Q: The target is UPF0102 protein CVV42_18390, from unclassified Candidatus Riflebacteria.

Target sequence: MSEARKQLGNRGEDLALTHLEALGMRLVDRNYRWRGGEIDLIMRDGNILVFAEVRSKSGVGHGTPLETINYKKRRQIERCARQYLAHKKVSPDVCCRFDAVGVLIQKDGSVKIEHIPDAFRLGE

Starting minibinder: MSEEEKINFLEFLYDQEIIDKKDLDELIEQVKNGNYKGFEYYYRIVFPGFEESFEEFLERKRRRQ

Predicted starting complex, target first:
């Protein structure tokens, strides 16, 4: 992975975090890794635990950032979230959801964020 | 699920690094004493996303025994 792509990913994740915090969410964990997957951001929105997938693109890329979240990637995120809940022994009463956050960094340096709350849920 | 099947699933959780050895031992003891709350928590949270992996675990365990 090139240094430029690493910097894009890091910047996109920081911008997504700032966006979610501006909505009143609190950061719980970041870049959570398990042998079978990774979750970019884990947030609290009140009593709801939110697993956020962050996708970034520059203005020289193709399409929107979120068009690339396919079924296979959703399954990986879902499995990692299930592992997280079990490993951290999260209360069975806690509601969970999955958000997708697209970060487009345009050529002039401006940023557009596409946030899809509740993009999918566990099990269904 | 039989008691044996529940214990196999708990061992699978340990194999997958979802729970540690202390948790595994405690959960197995609970199941043997008829307390399924801990097992049911993990089963509901984990099994729907791990069905194929659990089957593979059972096959590996059978081959070793």
């Amino acid at each position: 992975m090139s240094e430029a792509r690493k910097q894009l990913g890091n910047r996109g994740e920081d911008l997504a975090l700032t966006h979610l915090e501006a909505l009143g969410m609190r950061l719980v964990d970041r870049n959570y890794r398990w042998r079978g997957g990774e979750i970019d951001l884990i947030m609290r929105d009140g009593n709801i635990l939110v697993f956020a997938e962050v996708r970034s693109k520059s203005g020289v890329g193709h399409g929107t950032p979120l068009e690339t979240i396919n079924y296979k990637k959703r399954r990986q995120i879902e499995r990692c979230a299930r592992q997280y809940l079990a490993h951290k022994k999260v209360s069975p009463d806690v509601c969970c959801r999955f958000d997708a956050v697209g970060v487009l960094i345009q050529k002039d340096g401006s940023v557009k964020i596409e946030h899809i709350p509740d993009a999918f849920r566990l099990g269904e | 699920m039989s008691e044996e099947e529940k214990i196999n699933f708990l061992e699978f959780l340990y194999d997958q690094e979802i729970i540690d050895k202390k948790d595994l031992d405690e959960l197995i003891e609970q199941v043997k004493n008829g307390n399924y709350k801990g097992f049911e928590y993990y089963y509901r949270i984990v099994f729907p996303g791990f069905e194929e992996s659990f089957e593979e675990f059972l096959e590996r365990k059978r081959r070793r025994q």

A: All structures and binding outcomes here are computed, and none is measured.

Q: What does Glu40Asn, in the binder's third helix, do in the first trial?

A: It ranks better and becomes the reference. Neither side chain makes a steady target contact, and binder Gly49 loses its backbone hydrogen bond to target Arg79, so the contacts do not explain the gain.

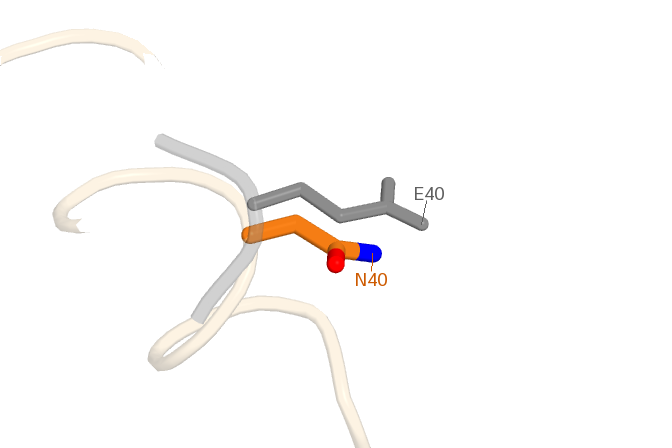
Glu40Asn, with no target residue near enough to draw; close-ups show old side chains in gray, new ones in orange and target residues in blue. Here and below, any dashes link polar atoms that lie close in one sampled model; the text follows the consensus of the predictions, so the two can differ.

Q: What about Val46Ala, in the same helix?

A: It brings a large predicted loss. Valine only grazes target Arg82 and Ala86, yet the alanine variant cannot be placed reliably on the target. The branched side chain may support the binder's own packing.

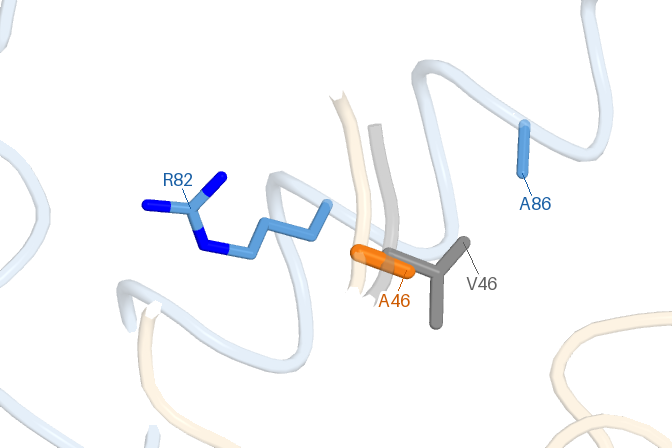
Val46Ala beside target Arg82 and Ala86.

Q: And Arg44Leu?

A: It scores below the reference. Arginine lightly touches target Arg82 and Pro92, while the leucine variant's position is uncertain. A positive charge may be useful here, near the target's acidic Asp93.

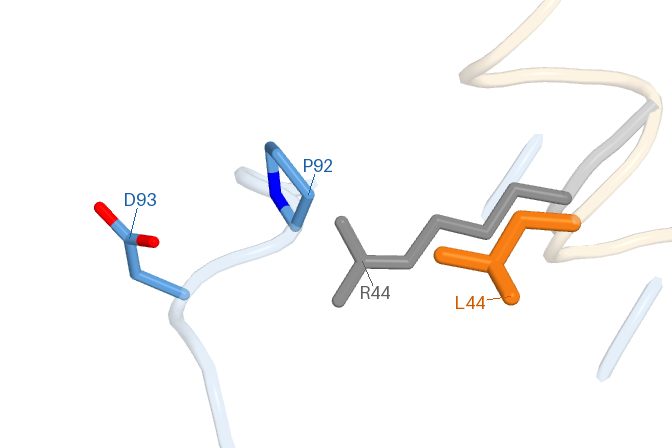
Arg44Leu with target Pro92 and Asp93.

Q: How does Tyr41Leu fare?

A: Predicted affinity decreases sharply. The tyrosine hydrogen-bonds to the backbone of target Leu85 and Val90 and rests against Lys89, Val90 and Pro92. Leucine has neither the hydroxyl nor the broad ring, which plausibly explains why no dependable binding arrangement emerges.

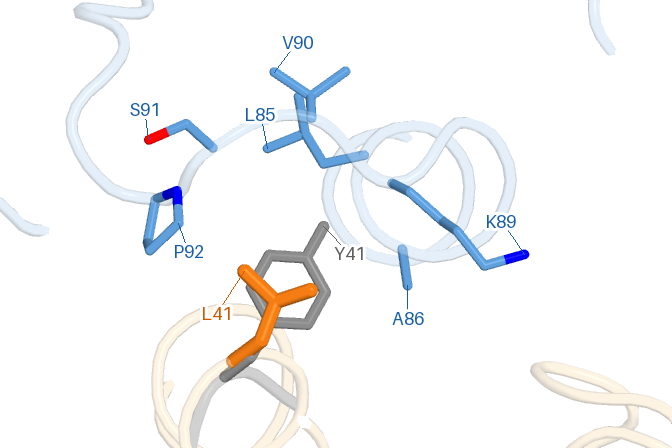
Tyr41Leu among target Leu85, Ala86, Lys89, Val90 and Pro92.

Q: What happens with Pro48Gly, further along that helix?

A: It ranks far worse. Proline lies against target Arg82, and with glycine the modelled complex is unreliable. Glycine removes the ring's contact surface and loosens the backbone, and either could matter.

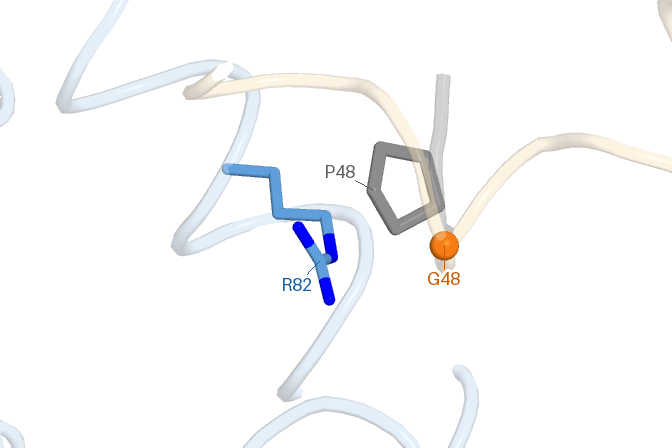
Pro48Gly next to target Arg82.

Q: What of Ile18Arg, in the loop after the binder's first helix?

A: This is predicted to be severely damaging. Isoleucine sits against target Gln83, whereas the arginine variant finds no convincing placement. A long, charged side chain probably fits poorly here, facing an already arginine-rich surface.

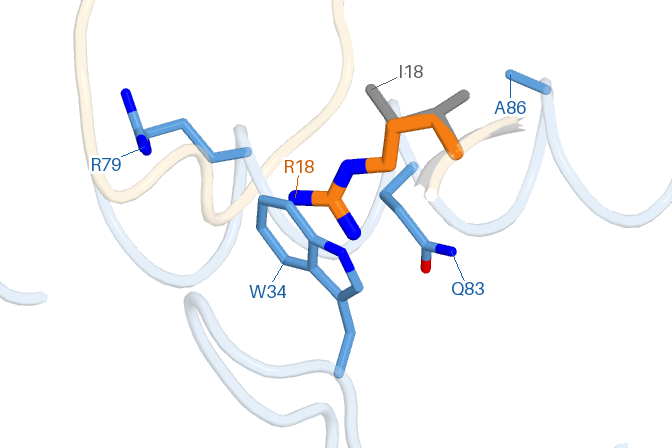
Ile18Arg overlaid on the reference pose, with target Trp34, Arg79, Gln83 and Ala86.

Q: Suppose Glu17Lys and Ile18Glu in that loop are combined with Asp23Glu in the second helix?

A: The combination scores far below the reference. Beforehand, Glu17 touches target Arg35, Ile18 meets Gln83, and Asp23 forms a salt bridge with Lys89; afterwards the pose is uncertain. Reversing a charge beside Arg35 or adding one at a nonpolar position could hurt, but the effects cannot be separated.

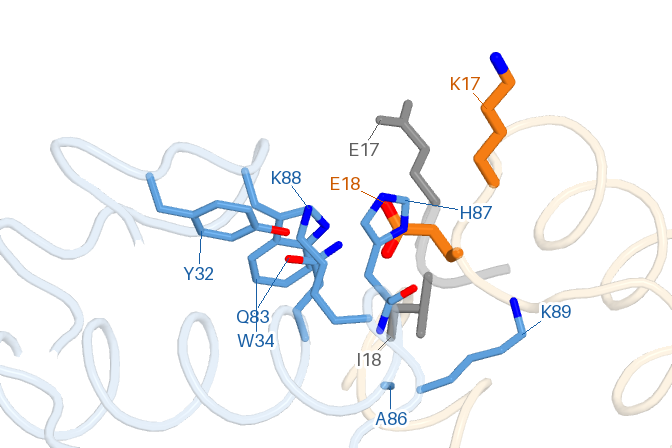
Ile18Glu and Glu17Lys overlaid on the reference pose, with target residues including Trp34, Gln83 and Lys89.

Q: How about Glu17Gly, Arg44Ser and Gly49Val together?

A: The result is a large predicted loss, with no trustworthy pose. The mutations remove the side chains touching target Arg35 and Pro92, and add bulk where Gly49 skims Arg75, Glu78, Arg79 and Arg82. Valine might crowd that spot, but no single mutation can be blamed.

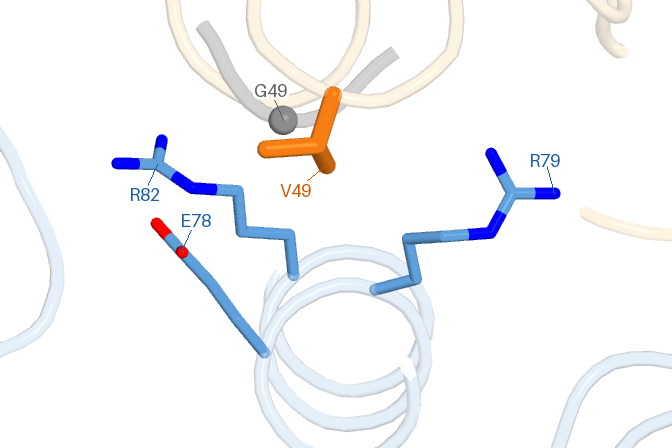
Gly49Val facing target Glu78, Arg79 and Arg82.

Q: What does Tyr42Ser do, back in the third helix?

A: It ranks much worse. The tyrosine leans on target Ala86, and the serine variant has no well-defined position. Serine keeps a hydroxyl but lacks the ring, suggesting that bulk and reach matter here.

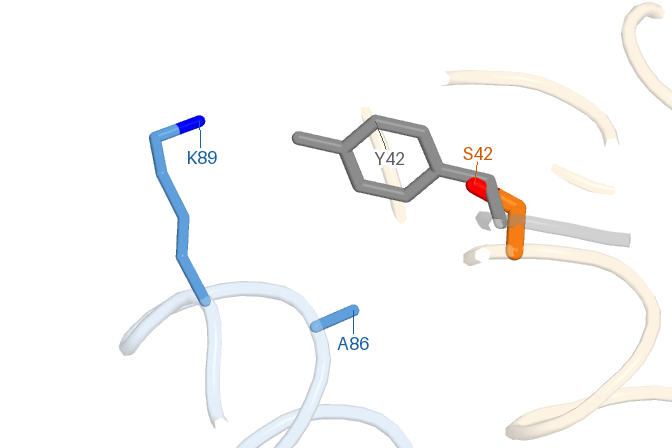
Tyr42Ser near target Ala86 and Lys89.

Q: And Asp23Glu with Val46Glu and Ser53Thr?

A: Predicted affinity decreases steeply, and the pose is unresolved. In the reference, Asp23 pairs with target Lys89, Val46 brushes Arg82 and Ala86, and Ser53 has no steady contact. Given the alanine result, losing Val46 is a reasonable suspect, though this trial does not isolate it.

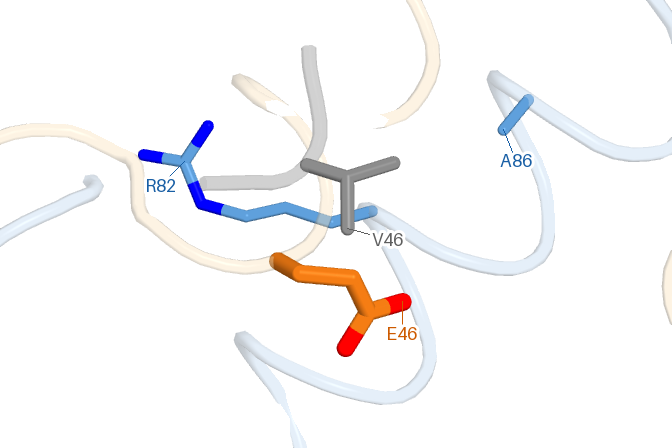
Val46Glu overlaid on the reference pose, with target Arg82 and Ala86.

Q: What comes of Asp15Gln, in the first helix, with Ile18Leu and Asp23Lys?

A: They too score far below the reference, without a reliable pose. Asp15 bonds to target Arg35 through the backbone, which glutamine could in principle also do. Leucine reshapes the side chain meeting Gln83, and lysine puts a like charge opposite Lys89. Which matters most is unclear.

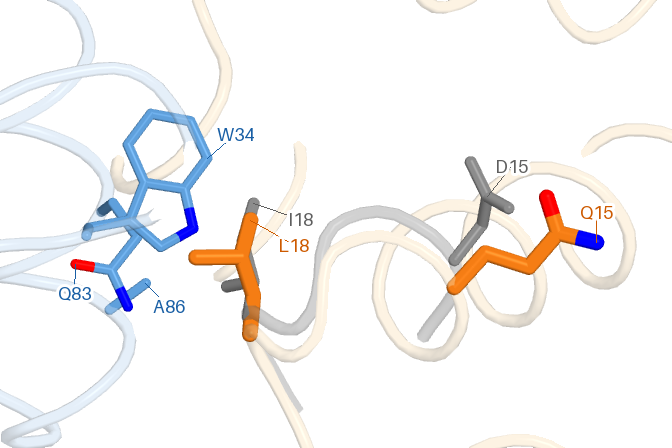
Ile18Leu and Asp15Gln overlaid on the reference pose, with target Trp34, Gln83 and Ala86.

Q: How does Gly49Ala fare?

A: It is predicted to be advantageous and joins Asn40 in the new reference. Where glycine only skims the target helix, alanine nestles against Glu78 and Arg79. Its methyl group probably fills a small gap, and alanine also generally favors helices.

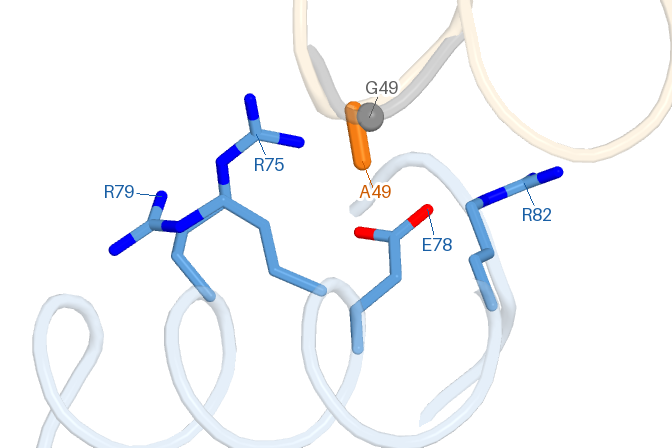
Gly49Ala facing target Arg75, Glu78, Arg79 and Arg82.

Q: What about Gln16Met, in the first helix, with Asp23Glu and Ser53Pro?

A: Together they give a predicted gain, and all are carried forward. Met16 keeps the backbone hydrogen bond to target Trp34 and adds nonpolar contact with it. Glu23 preserves the salt bridge to Lys89, and Pro53 rests on Arg79, where serine had no steady contact. Binder Ile18 now also meets Trp34, and Tyr42 hydrogen-bonds to Lys89. Better coverage of the tryptophan may help, but the credit belongs to the set.

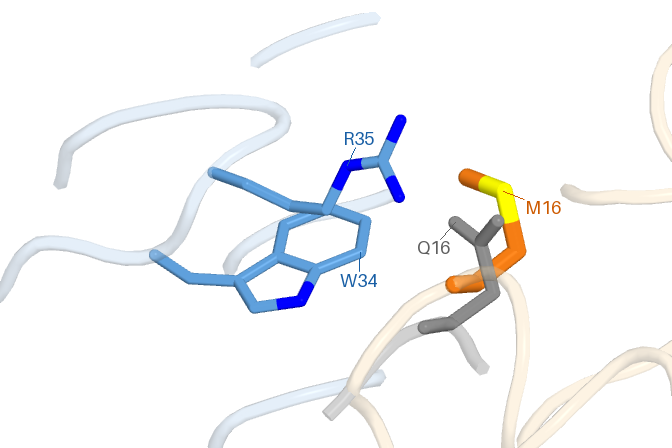
Gln16Met beside target Trp34 and Arg35.

Q: Does Arg64Glu, near the binder's C-terminus, change anything?

A: It ranks about the same and is not kept. Neither residue steadily contacts the target, which may be why reversing the charge matters little. Binder Ile45 gains contact with target Leu85, without evident benefit.

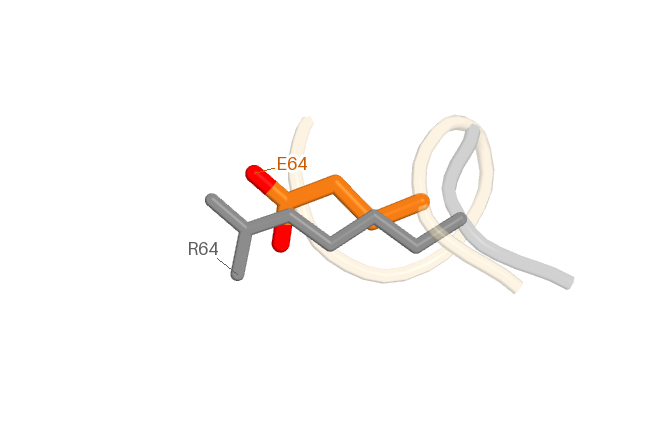
Arg64Glu, with no target residue near enough to draw.

Q: And Pro53Val?

A: It is predicted to be tolerated, with no gain, so proline stays. Valine only brushes target Arg79, against which proline sits more closely. That closer contact appears to contribute little.

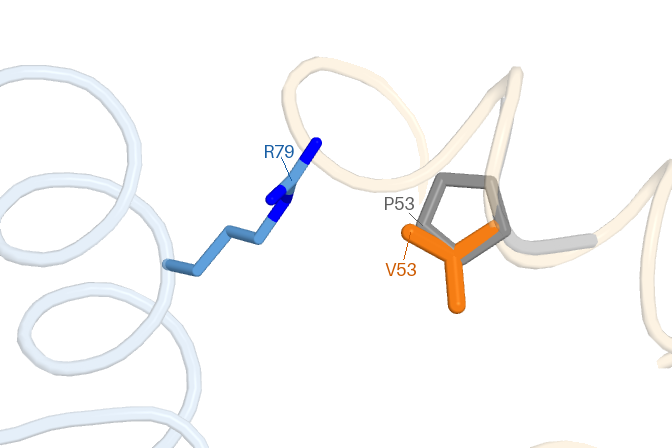
Pro53Val near target Arg79.

Q: What happens with Glu23Ala?

A: Predicted affinity is essentially unchanged, and the reference keeps glutamate. Alanine gives up the salt bridge to target Lys89, and binder Tyr42 loses its hydrogen bond to that lysine. Both seem dispensable here, perhaps because water competes well for such polar partners.

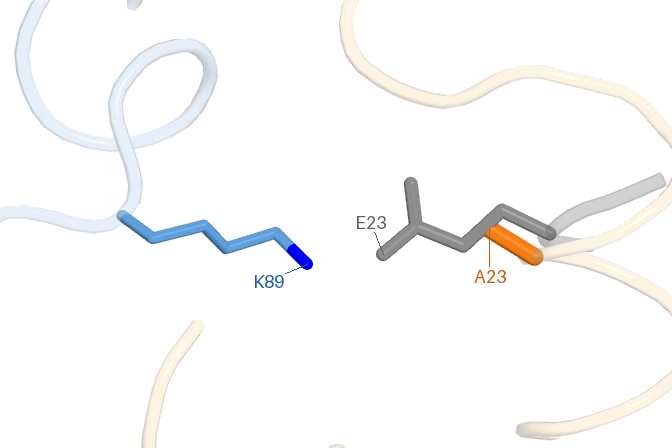
Glu23Ala opposite target Lys89.

Q: What does Ile18Arg do in the current reference?

A: It again brings a large predicted loss. Isoleucine now lies against target Trp34, and the arginine variant still cannot be positioned with confidence. In both backgrounds, the site seems to prefer a compact nonpolar side chain.

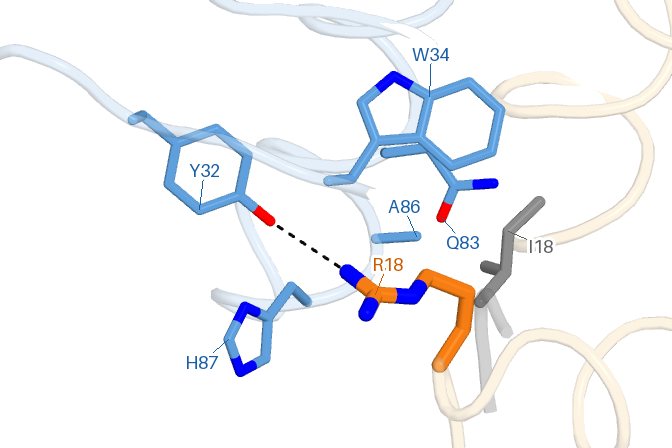
Ile18Arg with target Tyr32, Trp34, Gln83, Ala86 and His87.

Q: Which design is best overall?

A: The one carrying Gln16Met, Asp23Glu, Glu40Asn, Gly49Ala and Ser53Pro. It ranks far better than the start, and its predicted interface is confident.

Final sequence: MSEEEKINFLEFLYDMEIIDKKELDELIEQVKNGNYKGFNYYYRIVFPAFEEPFEEFLERKRRRQ

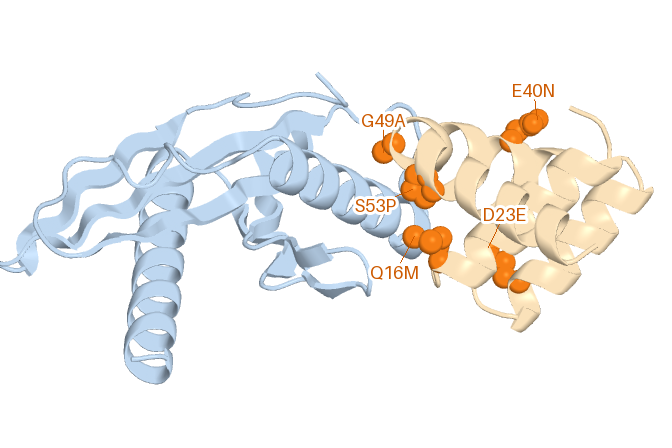
The final complex, with the target pale blue, the binder pale orange and side chains that differ from the start as orange spheres.

Q: What does this target want from a binder?

A: The predictions favor a helix laid along the target surface from Arg75 to Asp93. On the binder, that means Tyr41 reaching the backbone of target Leu85 and Val90, a large ring at 42 over Ala86, proline at 48 against Arg82, and a small alanine at 49 against Glu78 and Arg79. Valine at 46 is worth keeping despite its light contact, as is Arg44, which in the final model pairs with target Asp93. Binder Ile45 bonds to Arg82 through the backbone and Glu52 forms salt bridges with Arg75 and Arg79, though neither is tested by mutation.

Around target Trp34, the best design places nonpolar Met16, Ile18 and Phe50, with backbone hydrogen bonds from binder positions 15 and 16 to Arg35 and Trp34. Asparagine at 40 is favored for reasons the contacts leave open, while positions 23, 53 and 64 tolerate the alternatives tried singly. The predictions argue against arginine at 18, leucine at 44, and smaller side chains at 41, 42, 46 and 48.